# Editing a minibinder against a putative 3-oxoacyl-(acyl-carrier-protein) reductase

The starting design is a 78-residue minibinder that lays its first β-strand alongside a strand of its target, a putative 3-oxoacyl-(acyl-carrier-protein) reductase from Oscillatoriales. All structures and binding outcomes described here come from computation, with no experimental measurement behind them.

Target sequence: MKDNLLVILGVQGALGSAISCREDLNADIFGIDLPQATCLENLSYYLACDFSNRSQIRATIDTLPVFNYKKVIFVSCIGKFGDETFNSSSFEEDSLYENIQVNLVGIAHFMIAAIKRCLTQNIPTRVIIVGSAAAYVGSRDIAYGIAKAGLNGLVLSLSKSLASQNSVIIGVNPGIFESTMSQGVSSERQSQAIETTHIKRKGRLEEIANFVTYVAFDAPDYLTGSILNINGGQYT

Starting binder sequence: MVSLEEAEREVDEIIAAIEARDPGIEFVINAVLLIKTGKVRFTIKLLDDLEKNKKEAREIVRELAESSDEVEIKAPSR

Binder Leu33 and Ile35 form backbone hydrogen bonds with target Tyr46 and Ser44, respectively. Around this pairing, binder Val32, Leu34 and Ile35 cover a largely hydrophobic surface that includes target Phe30, Leu40, Leu43, Tyr45 and Leu47. Leu4, in the binder's first helix, rests against target Pro35 and Tyr46, while binder Val28, Asn30 and Lys45 meet the target helix carrying Ser55, Ala59 and Asp62. Each design below edits the baseline, meaning the best binder so far.

## 1. Leu33→Ile/Thr43→Val

Binder Leu33 pairs with the backbone of target Tyr46, and Thr43, in the binder's second strand, grazes target Thr63. The design scores below the baseline and is set aside. It cannot be placed reliably on the target, so there are no contacts to show which of these conservative edits is responsible.

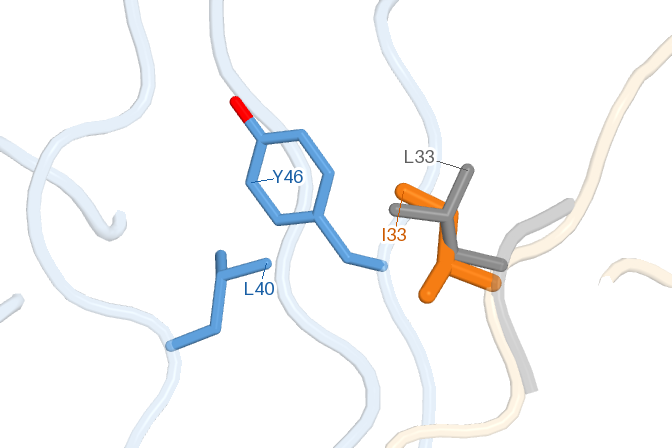
Leu33→Ile is shown near target Leu40 and Tyr46, with the old side chain in gray, the new one in orange and target residues in blue. The close-ups each come from a single predicted structure, whose polar contacts are dashed; the text goes by what most predictions agree on, which may be fewer bonds.

## 2. Val28→Ile/Ala31→Ser

In the binder's first strand, Val28 lies against target Ser55 and Ala59, while Ala31 only just reaches target Tyr46 and Leu47. The pair underperforms in silico and is dropped. No dependable bound arrangement emerges. Either extra bulk at 28 or a hydroxyl near nonpolar residues at 31 could be the cause.

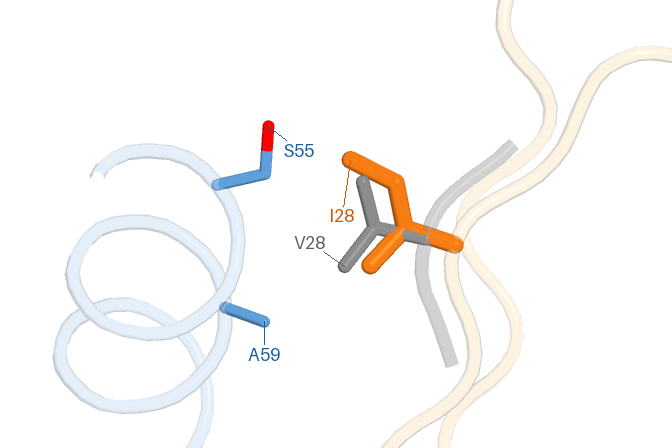
Val28→Ile is shown with target Ser55 and Ala59.

## 3. Lys45→Phe

Lys45, in the binder's second strand, forms a salt bridge with target Asp62. With this edit the modelled interface improves, and the design becomes the baseline. Binder Phe45 gives up the charge pairing but stays against target Asp62 and also reaches Ala59. Covering this part of the helix with a broad nonpolar ring is probably worth more than a salt bridge, which must compete with water.

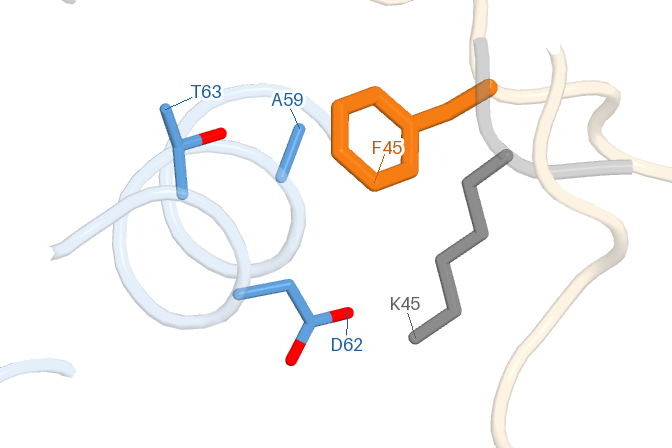
Lys45→Phe appears beside target Ala59, Asp62 and Thr63.

## 4. Asn30→Phe/Ala31→Met

Binder Asn30 now contacts target Leu47 and Ala59, hydrogen bonding to the Ala59 backbone and to Thr63. Its neighbor Ala31 brushes target Tyr46 and Leu47. The design scores far below the baseline and is discarded. It has no trustworthy binding geometry. Phenylalanine cannot supply asparagine's hydrogen bonds, and both replacements add bulk, so lost polar contacts and crowding are each plausible.

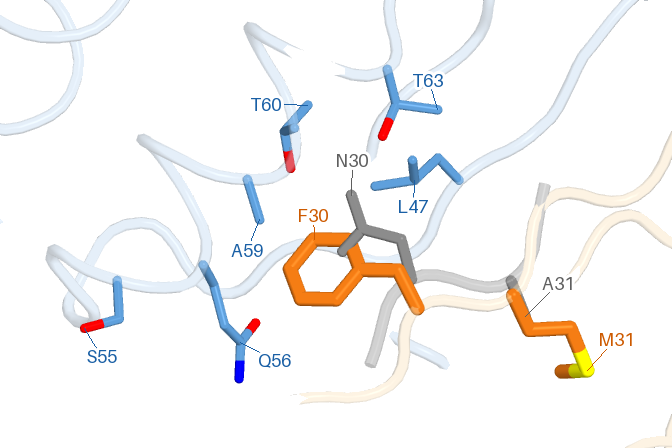
Asn30→Phe/Ala31→Met is shown among target Leu47, Ser55, Gln56, Ala59, Thr60 and Thr63.

## 5. Glu5→Gln

Glu5, in the binder's first helix, has no persistent contact with the target. Removing its charge is predicted to be harmless but brings no clear gain, so the baseline stands. Glutamine finds no lasting partner either, which fits the unchanged result.

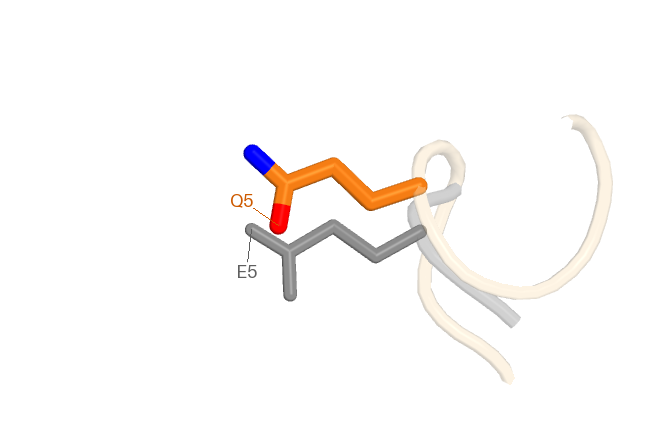
Glu5→Gln is shown with no target residue close enough to draw.

## 6. Asn30→Glu/Phe45→Ala

Both binder residues face the target helix, Asn30 hydrogen bonding to Ala59 and Thr63, and Phe45 covering Ala59 and Asp62. The modelled interface deteriorates sharply, and neither edit is kept. The binder's placement becomes uncertain. Alanine removes the ring, while glutamate introduces a negative charge near target Asp62 and cannot donate a hydrogen bond as the amide can. Either change could account for the loss.

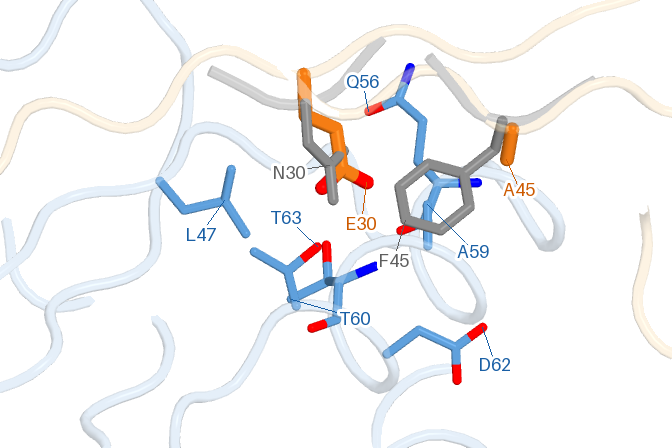
Asn30→Glu/Phe45→Ala is laid onto the earlier design's pose, with target Leu47, Gln56, Ala59, Thr60, Asp62 and Thr63.

## 7. Val28→Gly/Ser77→Gln

In this baseline, binder Val28 rests on target Ser55 and Gln56, and Ser77, in the binder's terminal loop, skims target Arg58 and Asp62. The design scores about level with the baseline and is not adopted. Neither new residue holds a contact, and binder Lys74 comes near the similarly charged target Arg117. The valine's packing appears dispensable.

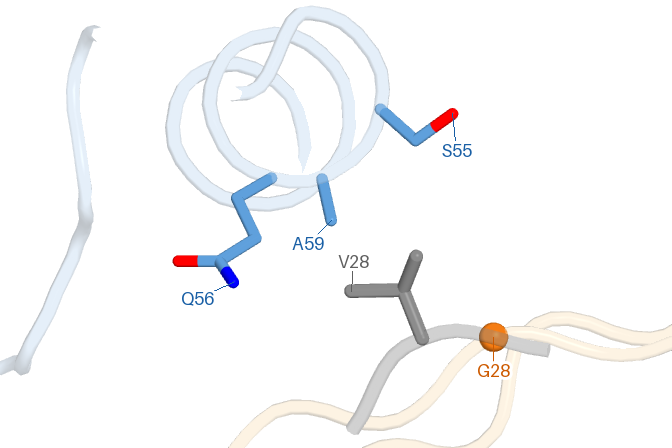
Val28→Gly is shown with target Ser55, Gln56 and Ala59.

## 8. Val28→Ser/Ile35→Phe

Binder Val28 touches target Ser55 and Gln56, while Ile35, in the loop after the first strand, sits among target Leu40, Leu43, Ser44 and Tyr45. Together the edits are predicted to be harmless, without enough benefit to replace the baseline. Serine loses the helix contacts. Phenylalanine retains isoleucine's partners, including the backbone bond to target Ser44, and adds Tyr46, suggesting that this site has room for a ring.

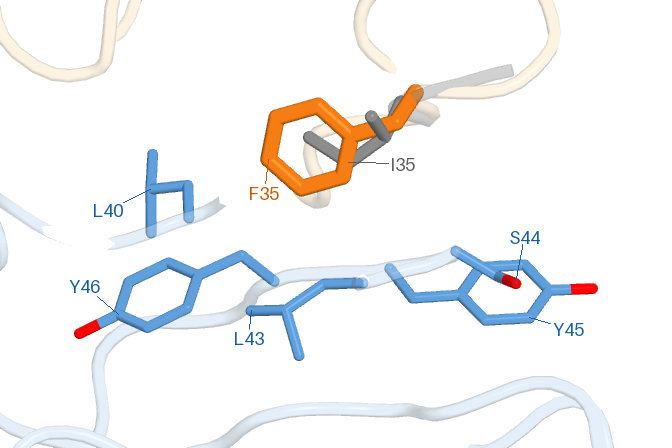
Ile35→Phe appears among target Leu40, Leu43, Ser44, Tyr45 and Tyr46.

## 9. Val28→Thr/Val32→Leu

Binder Val32 meets the hydrophobic patch of target Phe30, Tyr45 and Leu47, and Val28 meets target Ser55 and Gln56. This design outperforms the baseline in silico, and both edits are carried forward. Leucine keeps the patch and extends to target Thr63, whereas threonine makes only glancing contact with Ser55 and Ala59. Binder Asn30 loses its hydrogen bond to target Ala59. Fuller packing by leucine is the likelier source of the gain, although the edits are not tested separately.

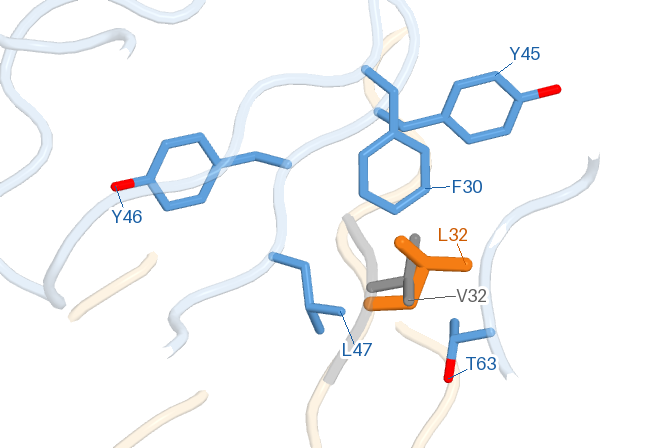
Val32→Leu is shown with target Phe30, Tyr45, Tyr46, Leu47 and Thr63.

## 10. Ala31→Ser/Lys36→Glu

Binder Ala31 lightly touches target Tyr46 and Leu47, and the binder's loop residue Lys36 leans on target Ser44. The combination is predicted to be harmful and is not retained. Serine remains marginal, now also grazing target Ala48, and glutamate scarcely reaches Ser44, although binder Asn30 recovers its bond to target Ala59. The charge reversal may matter, since Lys36 forms a salt bridge with target Asp28 in the starting model. However, Ala31→Ser also features in design 2 and may carry its own cost.

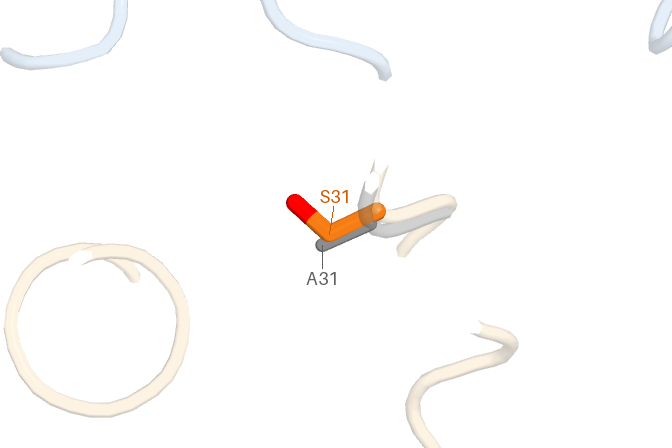
Ala31→Ser is shown without target residues, as none lies near enough to draw.

## 11. Leu4→Met/Leu32→Phe

Binder Leu4 contacts target Pro35, Ala37 and Tyr46, while Leu32 lies against target Phe30, Tyr45, Leu47 and Thr63. The design underperforms severely in silico, leaving the baseline in place. No reliable complex is obtained. A rigid ring may fit poorly at 32, though an effect of methionine cannot be excluded.

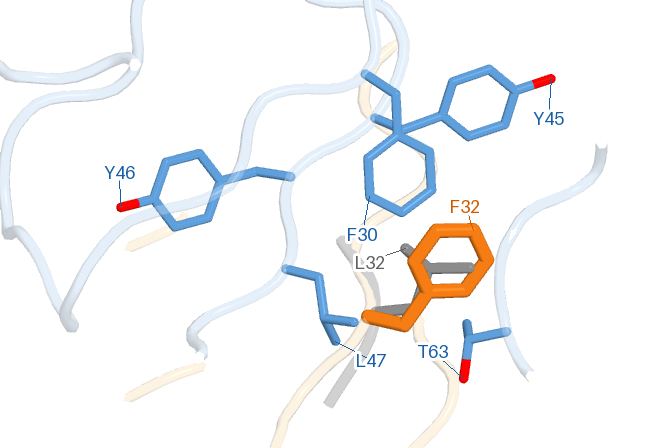
Leu32→Phe appears beside target Phe30, Tyr45, Tyr46, Leu47 and Thr63.

## 12. Glu5→Gln/Val61→Ala

Neither Glu5 nor Val61, in the binder's first and second helices, engages the target consistently. The design scores above the baseline and replaces it. The new residues make no stable contacts either, so the interface offers no explanation. Because Glu5→Gln alone is neutral in design 5, Val61→Ala or the combination may act indirectly, but that comparison involves an earlier baseline.

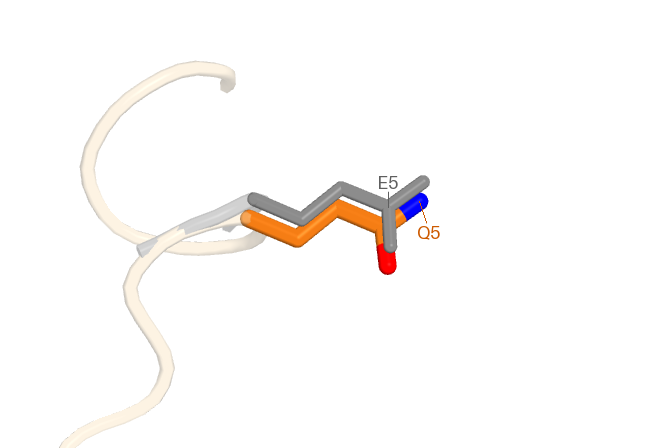
Glu5→Gln is shown, with no target residue within drawing distance.

## 13. Leu4→Pro/Glu10→Lys

In the binder's first helix, Leu4 rests on target Pro35, Ala37 and Tyr46, and Glu10 has no regular target partner. The edits are predicted to be helpful and enter the baseline. Proline keeps leucine's contacts and adds target Leu40, while lysine remains unengaged. Binder Gln5 now meets target Pro35 and Gln36, and Thr28 settles against target Ser55, though Lys74 loses a hydrogen bond to the target Asp62 backbone. Proline is often tolerated in a helix's first turn and may seat this one more closely against the target loop. The charge change could also contribute.

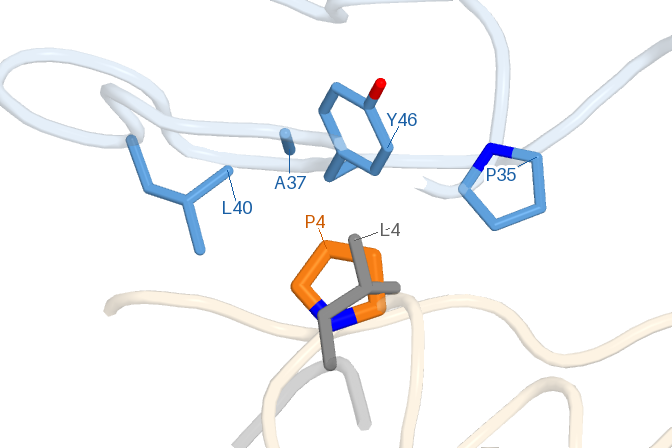
Leu4→Pro is shown with target Pro35, Ala37, Leu40 and Tyr46.

## 14. Phe27→His/Ala75→Ile

Phe27, in the binder's first strand, and Ala75, in its terminal loop, both lack sustained target contacts. The design scores below the baseline and is set aside. Neither replacement engages the target, but binder Gln5 loses contact with target Pro35. A disturbance of the binder's own packing is possible, though the contacts do not establish a cause.

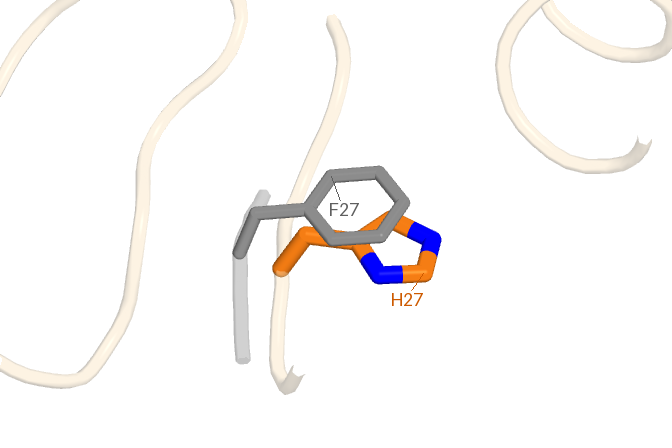
Phe27→His appears with no target residue near enough to include.

## 15. Thr28→Leu/Leu32→Phe

Binder Thr28 touches target Ser55, and Leu32 spans target Phe30, Tyr45, Leu47 and Thr63. The modelled interface deteriorates greatly, and the baseline is kept. Both new residues retain the same partners. Binder Lys74 regains its bond to target Asp62, and Gln5 loses target Pro35. These shifts hardly explain so large a drop, but its recurrence after design 11 casts suspicion on phenylalanine at 32, which may touch the same residues while fitting them less well.

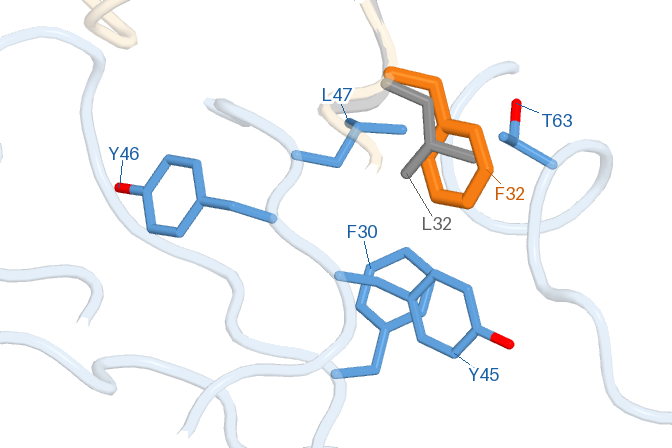
Leu32→Phe is shown against target Phe30, Tyr45, Tyr46, Leu47 and Thr63.

## The final design and what the predictions favor

Design 13 is the best overall and scores far above the start. It carries Leu4→Pro/Glu5→Gln/Glu10→Lys/Val28→Thr/Val32→Leu/Lys45→Phe/Val61→Ala.

Final binder sequence: MVSPQEAERKVDEIIAAIEARDPGIEFTINALLLIKTGKVRFTIFLLDDLEKNKKEAREIARELAESSDEVEIKAPSR

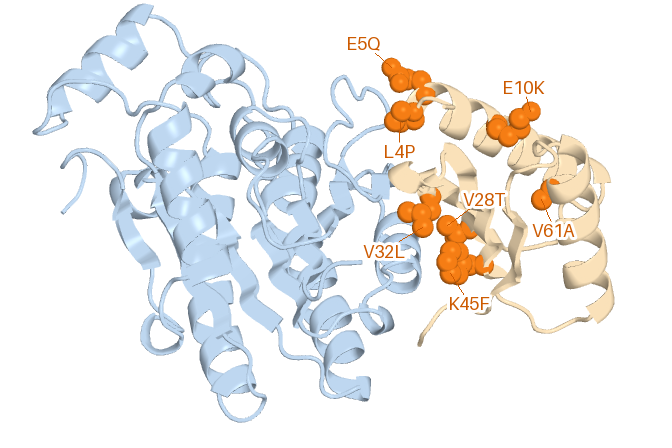
The final complex is shown with the target in pale blue, the binder in pale orange and side chains that differ from the start as orange spheres.

The predictions favor a binder that pairs its backbone at 33 and 35 with target Tyr46 and Ser44 and surrounds that pairing with hydrophobic side chains. Leucine appears best suited to binder position 32, over target Phe30, Tyr45 and Leu47, whereas 35 accepts isoleucine or phenylalanine. Against the target helix, they favor a small hydrogen-bonding amide at 30 and an aromatic ring at 45, the only gain traced to a lone edit. Binder Pro4 and Gln5 suit the loop around target Pro35, and position 28 tolerates small or polar residues.

The edits to avoid are less certain, because each is tested with a partner. The predictions weigh most heavily against designs with phenylalanine at binder position 32 or an aromatic or acidic residue at 30. They also suggest caution in enlarging binder Val28 or Ala31, reversing the charge of Lys36, or assuming that conservative or noncontacting edits in the binder's strands come at no cost.